Designing a minibinder against an ArsR family regulator

The target is an ArsR family transcriptional regulator from Rhodococcus. Its binding site is mostly helical, with a leucine-rich surface bordered by arginines and glutamates.

Target sequence: MHGFEVLADPVRRRILELLAGGAQTAGEIVAVIGREFSISQPAVSQHLKILRDQRFTVVHKDGTRRYYELDPAVLVELEGWLAGLHPPVLAALEALETEIARGKRERRSRDVVPPTIRRPDERRRSS

Starting binder, 65 residues: MKITKEDRKEMYQLIKDYREGKKLKYSKEEALKIAQEIAKEFAKEDEDLVFWLQILILVYKLKNS

This is the structural model for those sequences.
Amino acid sequence: MHGFEVLADPVRRRILELLAGGAQTAGEIVAVIGREFSISQPAVSQHLKILRDQRFTVVHKDGTRRYYELDPAVLVELEGWLAGLHPPVLAALEALETEIARGKRERRSRDVVPPTIRRPDERRRSS
Amino acid sequence: MKITKEDRKEMYQLIKDYREGKKLKYSKEEALKIAQEIAKEFAKEDEDLVFWLQILILVYKLKNS
């Protein structure tokens, strides 16, 4: 399963967001997520298994309790991927996401190709 | 609750400033609270996955810095 396929699920995204704020027990995650999405404990547990198997989370023992937390290694990899994108590729990804959002609201009325956030062209500089 | 276009621009600037080591407009605690609120809302939506991922990473770093 590709890392972005793992992140395509809103339940898994919410679990990761919860864990970004601190380590949680499985019971705590089930209580919050099960309530928010109206899903069963086994369903939440299956999401936790997927996240662990894909190395998005780790489980640590602290005394008799087991805590889930984000695995920083996967976040470093994803951050590196985002930071290492060339401006044209990043702009294309952002444009695609914008077109998806626009498609949900209304049809395109004008054809404007947005540039990157910064000018990639070095036509002129004064000093 | 709807996140406005202005809120998105402000959050992109916050992420950029943090990644570049610049002084943040907000205190660490304020930035964390804002980022968590936005991350929670975007986690439920099927759009702007790249934006959500950047916010998630910001939340993690602010919490663990």

All structures and outcomes here come from computation, and none is measured. Each step edits the parent, meaning the best design so far. Edited residues always belong to the binder, and target residues are identified as such.

1. The edits are p.Ala39Leu and p.Leu56Ile. Ala39, in helix 2, rests against target Glu17, and Leu56, in helix 3, against target Leu16 and Glu17. Taken together, they appear to strongly disfavor predicted binding, and the parent stays. The variant has no reliable placement on the target, so its contacts are unknown. Extra bulk at 39 or branching near the backbone at 56 may spoil the fit.

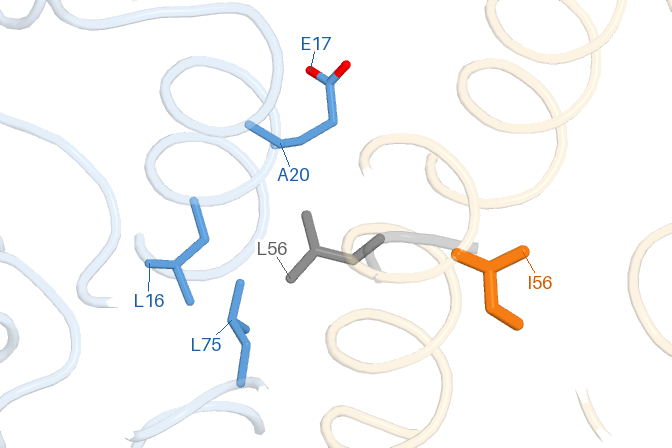
The edit p.Leu56Ile on the parent's pose, with the old side chain gray, the new one orange, and target Leu16, Glu17, Ala20 and Leu75 blue. Here and below, any dashes link polar atoms that lie close in one sampled model; the text counts only contacts that most of the models share.

2. Both p.Glu47Asp and p.Asp48Thr lie in the loop before helix 3. Glu47 has no lasting contact, while Asp48 sits near the like charge of target Glu97. In the model, the pair renders the binder far less sticky and is dropped. No dependable pose emerges. Removing a repulsion ought to help, so the contacts do not explain this result.

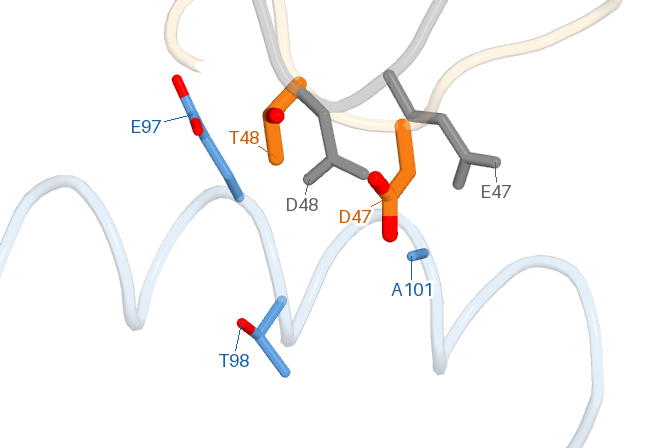
The edits p.Glu47Asp and p.Asp48Thr on the parent's pose, with target Glu97, Thr98 and Ala101.

3. This step combines p.Ala43Gln and p.Leu49Arg. Ala43, late in helix 2, touches target Arg13 and Arg14 and hydrogen-bonds to the former through its backbone. Leu49, in helix 3, meets target Leu7. It seems that these edits, placed in the parent, are highly unfavorable to predicted binding. The new contacts are uncertain, but glutamine may crowd the arginines, or the added charge may suit a nonpolar contact poorly.

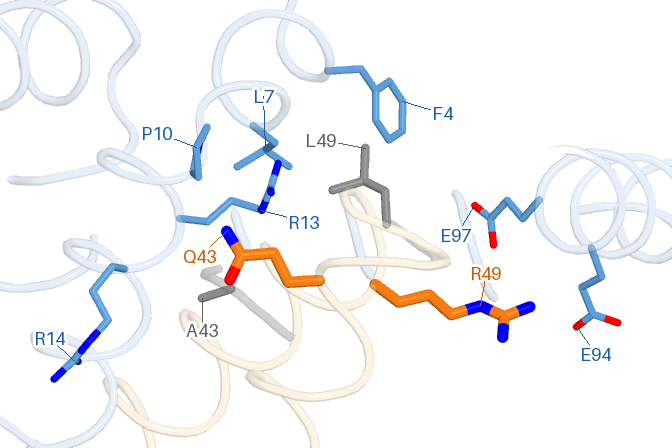
The edits p.Leu49Arg and p.Ala43Gln on the parent's pose, with target residues including Phe4, Leu7, Arg13 and Arg14.

4. Helix 2 receives p.Ala39Tyr and p.Lys40Asp. Ala39 contacts target Glu17, and Lys40 lies against the similarly charged target Arg14. As a pair, the edits appear to disfavor modelled binding and are set aside. The complex is too uncertain to show a new salt bridge. Aspartate could attract the arginine, but it is a poor helix former, and tyrosine may be too large.

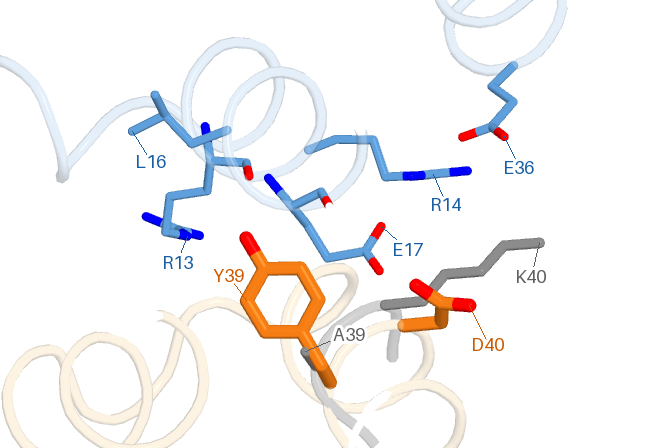
The edits p.Lys40Asp and p.Ala39Tyr on the parent's pose, with target Arg13, Arg14, Glu17 and Glu36.

5. Next are p.Gln36Val and p.Asp48Glu. Gln36, in helix 2, grazes target Glu17 and Gly21, and Asp48 is near target Glu97. The edits render the binder much less sticky in the prediction, and no clear binding position remains. Valine may weaken the helix. Alternatively, the loop may need Asp48 for its shape, which would also fit step 2.

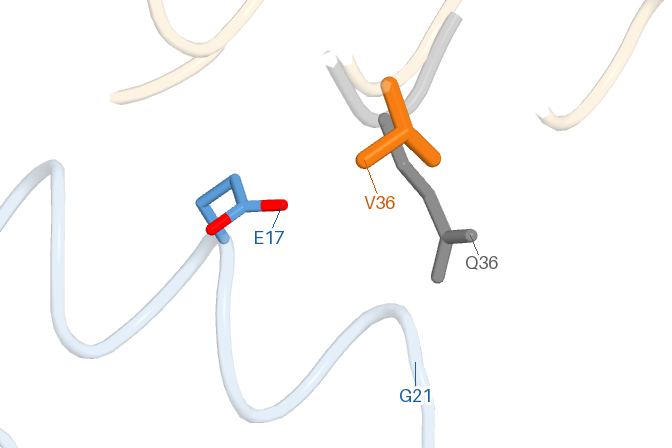
The edit p.Gln36Val on the parent's pose, with target Glu17 and Gly21.

6. Here p.Asp46Ile accompanies p.Val50Thr. Asp46, in the loop, forms a salt bridge with target Arg13, and Val50, in helix 3, just reaches target Leu82. In the parent, the pair seems unfavorable to computed binding and is not kept. With no trustworthy pose, one plausible cause is that isoleucine offers the arginine no polar partner, though threonine may contribute.

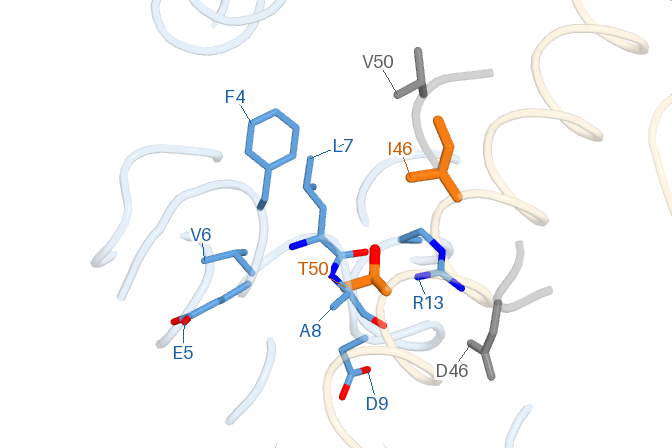
The edits p.Asp46Ile and p.Val50Thr on the parent's pose, with target Phe4 through Asp9 and Arg13.

7. The edits are p.Lys44Gln and p.Ile57Val. Lys44, ending helix 2, brushes target Pro10 and Glu36, while Ile57, in helix 3, leans on target Glu79. Together they appear to disfavor predicted binding, and the new contacts cannot be assigned. Valine is one carbon smaller and may pack less fully, while glutamine gives up a possible weak charge attraction.

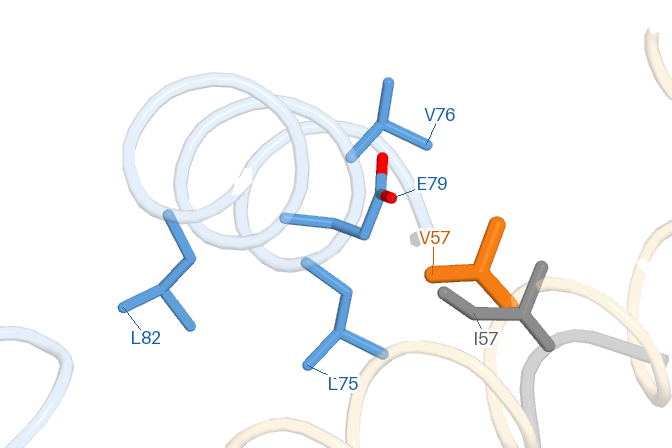
The edit p.Ile57Val, with target Leu75, Val76, Glu79 and Leu82.

8. This step pairs p.Ala43Pro with p.Leu56Phe. Ala43 adjoins target Arg13 and Arg14, and Leu56 adjoins target Leu16 and Glu17. As modelled, the edits leave the binder less sticky, with its placement unresolved. Proline lacks the backbone amide hydrogen that a helix uses and may distort helix 2, while the aromatic ring may not fit the leucine's space.

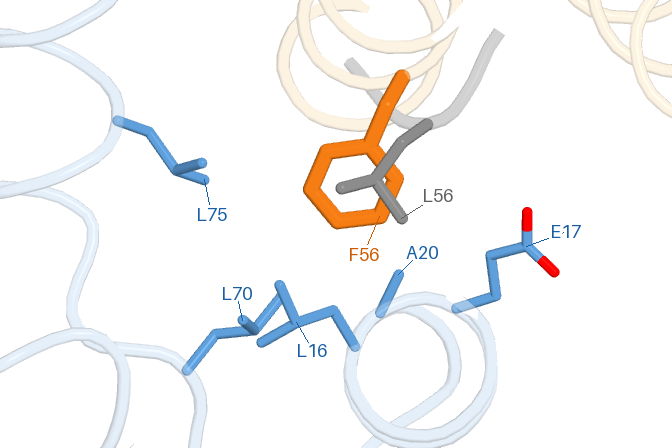
The edit p.Leu56Phe, with target Leu16, Glu17, Ala20, Leu70 and Leu75.

9. Helix 3 receives p.Gln54Val and p.Leu56Ala. Gln54 lightly contacts target Leu82, and Leu56 sits against target Leu16 and Glu17. It seems that the combination is very unfavorable to predicted binding. No convincing complex results. Alanine removes three nonpolar carbons and probably leaves a gap, although its effect cannot be separated from that of valine.

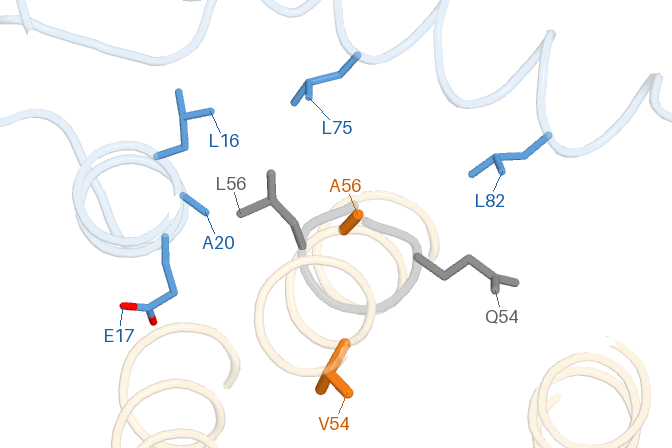
The edits p.Leu56Ala and p.Gln54Val on the parent's pose, with target Leu16, Glu17, Ala20, Leu75 and Leu82.

10. The edits p.Leu49Asn and p.Leu56Ile replace two leucines, the first touching target Leu7 and the second target Leu16 and Glu17. Jointly, they appear to weigh heavily against computed binding, and no pose is dependable. Asparagine may be too polar for its neighbor. Isoleucine also features in step 1, which suggests that shape matters at 56 even when size is unchanged.

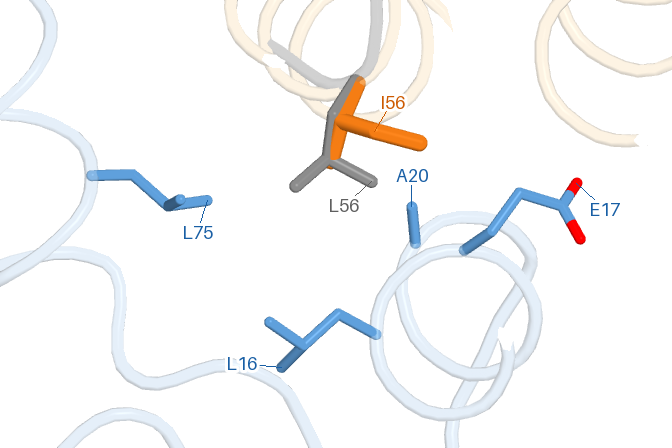
The edit p.Leu56Ile on the parent's pose, with target Leu16, Glu17, Ala20 and Leu75.

11. The same leucines, facing target Leu7, Leu16 and Glu17, now receive p.Leu49Met and p.Leu56Met. The prediction makes the binder less sticky, so the parent stands. The new contacts are again uncertain. Methionine preserves nonpolar character, but its flexible, unbranched chain may fill one or both sites less snugly.

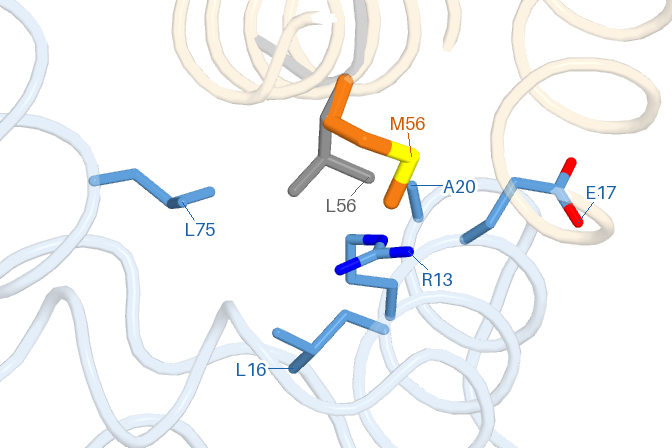
The edit p.Leu56Met on the parent's pose, with target Arg13, Leu16, Glu17, Ala20 and Leu75.

12. Next come p.Phe42Met and p.Tyr60Met. Phe42, in helix 2, skims target Arg13, while Tyr60, in helix 3, covers target Ala20, Leu70 and Leu75. Placed in the parent, the edits seem strongly unfavorable to modelled binding. The variant cannot be positioned reliably. Losing the tyrosine ring is the likelier cause, given its broader contact.

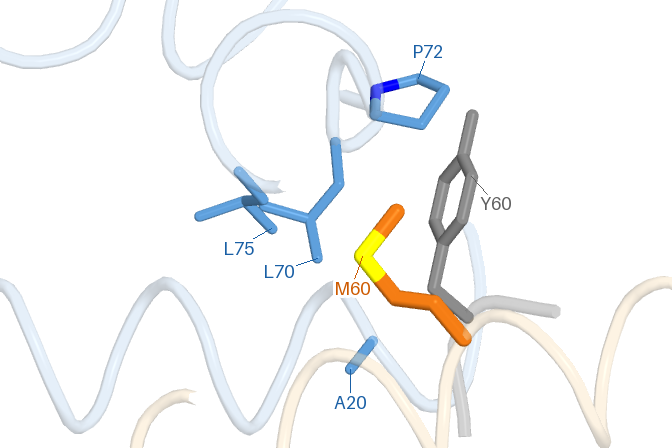
The edit p.Tyr60Met, with target Ala20, Leu70, Pro72 and Leu75.

13. The edits p.Ala43Gly and p.Glu45Ser sit where helix 2 meets the loop. Both old residues hydrogen-bond to target Arg13 through the backbone, and Ala43 also rests against target Arg13 and Arg14. Taken together, the edits appear to strongly favor predicted binding, and this variant becomes the parent. The pose shifts, with Gly43 keeping its hydrogen bond and Ser45 only grazing the arginine. Binder Arg19 gains a salt bridge to target Glu79, binder Val50 settles against target Leu82, and binder Trp52 hydrogen-bonds to target Glu17. Binder Asp46 loses its salt bridge, and binder Leu53 and Tyr60 leave target Leu82 and Leu75, respectively. Smaller side chains may let the binder reseat itself, but neither edit can be credited alone.

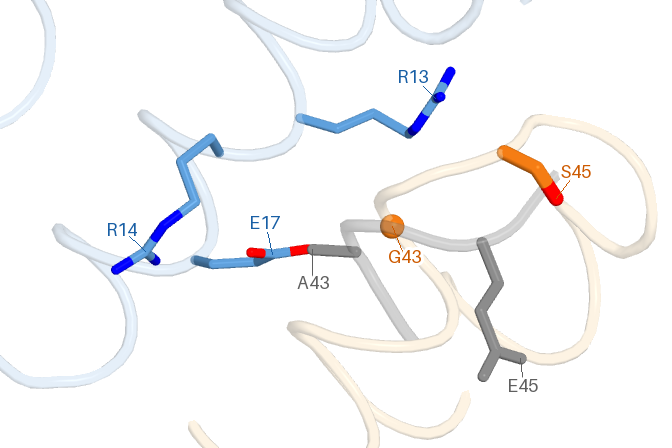
The edits p.Ala43Gly and p.Glu45Ser, with target Arg13, Arg14 and Glu17.

14. This step makes p.Leu56Glu and p.Ile57Leu. Leu56 now nestles among target Leu16, Glu17, Ala20 and Leu75, and Ile57 meets target Leu75, Val76 and Glu79. In the model, the edits render the binder far less sticky and are discarded. No clear pose survives. Burying a carboxylate beside a target glutamate is probably costly, and the altered branching at 57 may add to that.

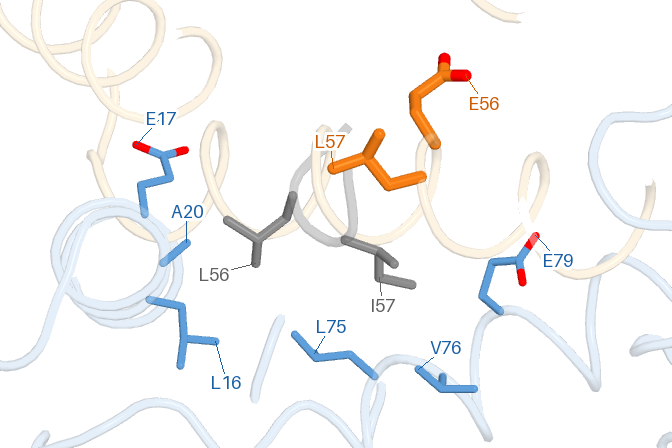
The edits p.Leu56Glu and p.Ile57Leu on the parent's pose, with target Leu16, Glu17, Ala20, Leu75, Val76 and Glu79.

15. Here p.Glu20Gln joins p.Leu56Ala. Binder Glu20, in helix 1, makes no consistent contact, while Leu56 lies among target Leu16, Glu17, Ala20 and Leu75. It seems that the pair is highly unfavorable to predicted binding. The bound arrangement is uncertain, but the echo of step 9 points toward lost packing at 56.

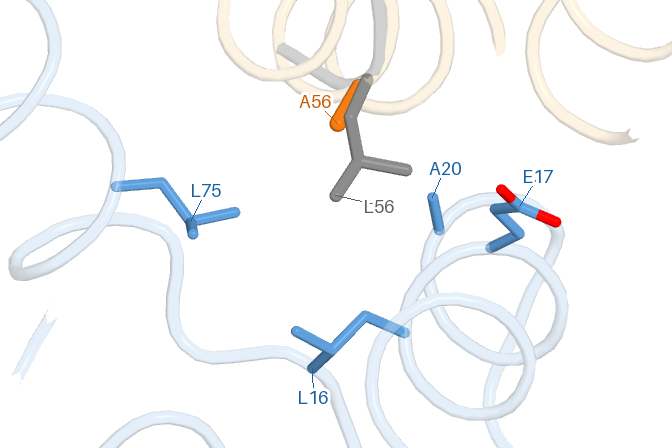
The edit p.Leu56Ala on the parent's pose, with target Leu16, Glu17, Ala20 and Leu75.

16. The edits are p.Lys16Asp and p.Tyr60Asp. Binder Lys16, in helix 1, has no regular target partner, and Tyr60 lies on target Leu70 and Pro72. Together they appear to sharply disfavor computed binding, leaving no credible pose. A short, charged side chain probably cannot replace a ring on this nonpolar patch, though the charge reversal in helix 1 may also matter.

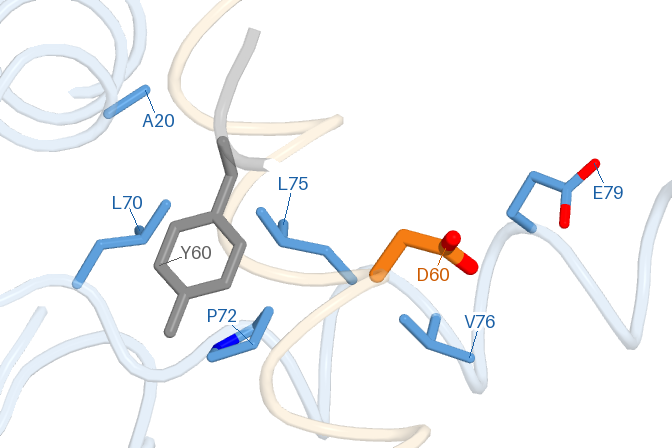
The edit p.Tyr60Asp on the parent's pose, with target residues including Ala20, Leu70, Pro72 and Leu75.

17. This step combines p.Tyr12Lys and p.Leu53His. Tyr12, in helix 1, has no persistent contact, while Leu53, in helix 3, presses against target Leu75, Leu78 and Glu79. The edits are predicted to render the binder much less sticky, and its placement is unclear. Histidine may be too polar among the leucines, or losing the tyrosine may disturb the binder's fold.

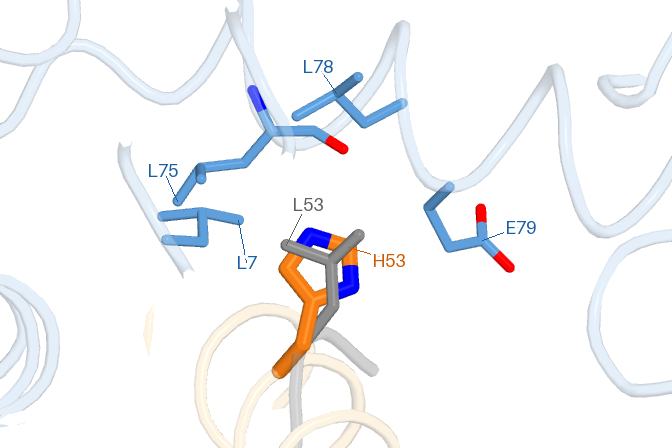
The edit p.Leu53His on the parent's pose, with target Leu7, Leu75, Leu78 and Glu79.

18. Next are p.Arg19Leu and p.Ala39Leu. Arg19, in helix 1, forms the salt bridge with target Glu79, and Ala39 now only brushes target Glu17. In the parent, the pair seems very unfavorable to modelled binding and is dropped. The pose shifts, and binder Leu19 finds no stable contact. Binder Leu39 rests against target Glu17 and binder Asp46 regains its bridge to target Arg13, but binder Leu53 parts from target Glu79. The losses at that glutamate plausibly outweigh the gains.

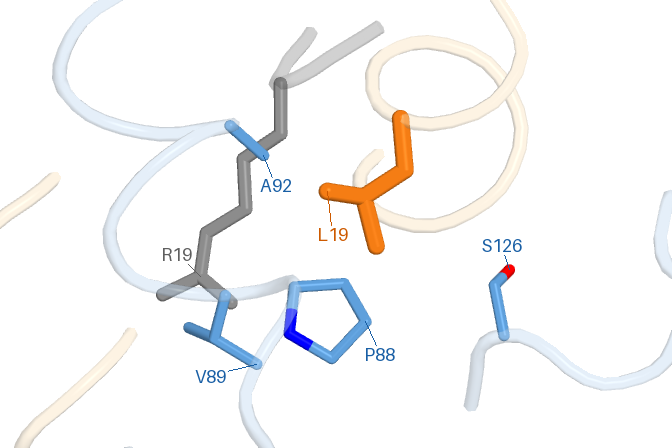
The edit p.Arg19Leu, with the parent laid onto the new pose beside target Pro88, Val89, Ala92 and Ser126.

19. The edits are p.Phe42Leu and p.Asp46Asn. Phe42 has no lasting contact in this parent, and Asp46 only skims target Ala8 and Arg13. Taken together, they appear to favor predicted binding, and both are kept. In a shifted pose, Asn46 hydrogen-bonds to target Arg13 and the backbone of target Ala8, and the backbone of binder Ser45 gains a hydrogen bond to that arginine. Leu42 has no steady partner. An amide can both donate and accept hydrogen bonds, which may explain the gain, though neither edit is tested alone.

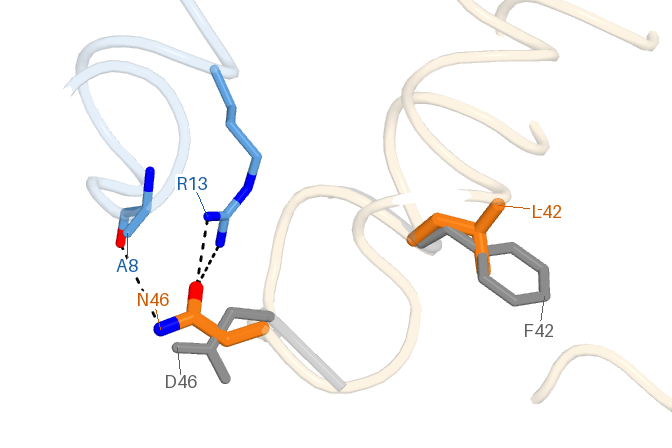
The edits p.Asp46Asn and p.Phe42Leu, with the parent laid onto the new pose beside target Ala8 and Arg13.

The best design overall comes from step 19 and carries p.Phe42Leu, p.Ala43Gly, p.Glu45Ser and p.Asp46Asn. Its predicted binding is far better than that of the starting binder, and its interface is modelled with confidence.

Final sequence: MKITKEDRKEMYQLIKDYREGKKLKYSKEEALKIAQEIAKELGKSNEDLVFWLQILILVYKLKNS

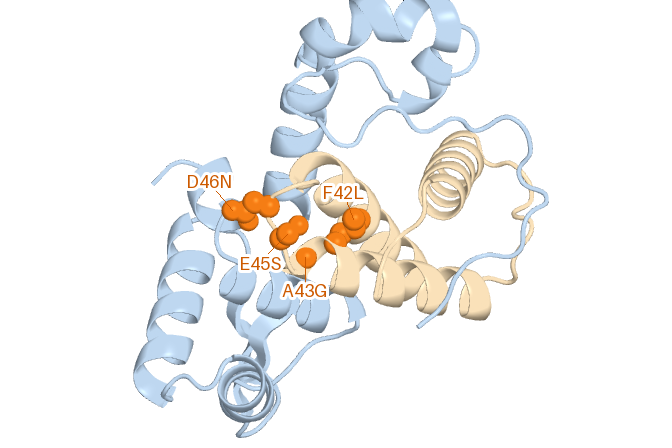
The whole final complex, with the target pale blue, the binder pale orange, and side chains that differ from the start as orange spheres.

For this target, the predictions favor a nonpolar face on binder helix 3. Binder Leu49 meets target Phe4 and Leu7, binder Leu53 and Ile57 lie around target Leu75 and Glu79, and binder Leu56 fits among target Leu16, Glu17, Ala20 and Leu75. Aromatic rings extend that face, with binder Tyr60 on target Leu70 and Pro72, and binder Trp52, never edited, on target Leu7, Arg13, Leu16 and Glu17. Helix 1 adds packing against target Val89, Leu90 and Leu93.

Around that face, the predictions favor polar partners for two charged residues. Target Arg13 takes hydrogen bonds from binder Asn46 and from the backbones of the binder's small Gly43 and Ser45. Target Glu79 pairs with the positive charge of binder Arg19 and the amide of binder Gln54. Because all edits come in pairs, the preferences of single positions remain inferences. With that limit, the predictions argue against polar or charged side chains at binder positions 49 and 53, glutamine or proline at 43, losing the ring at 60 or the arginine at 19, and replacing Leu56, where every substitute tried belongs to a design with weaker predicted binding.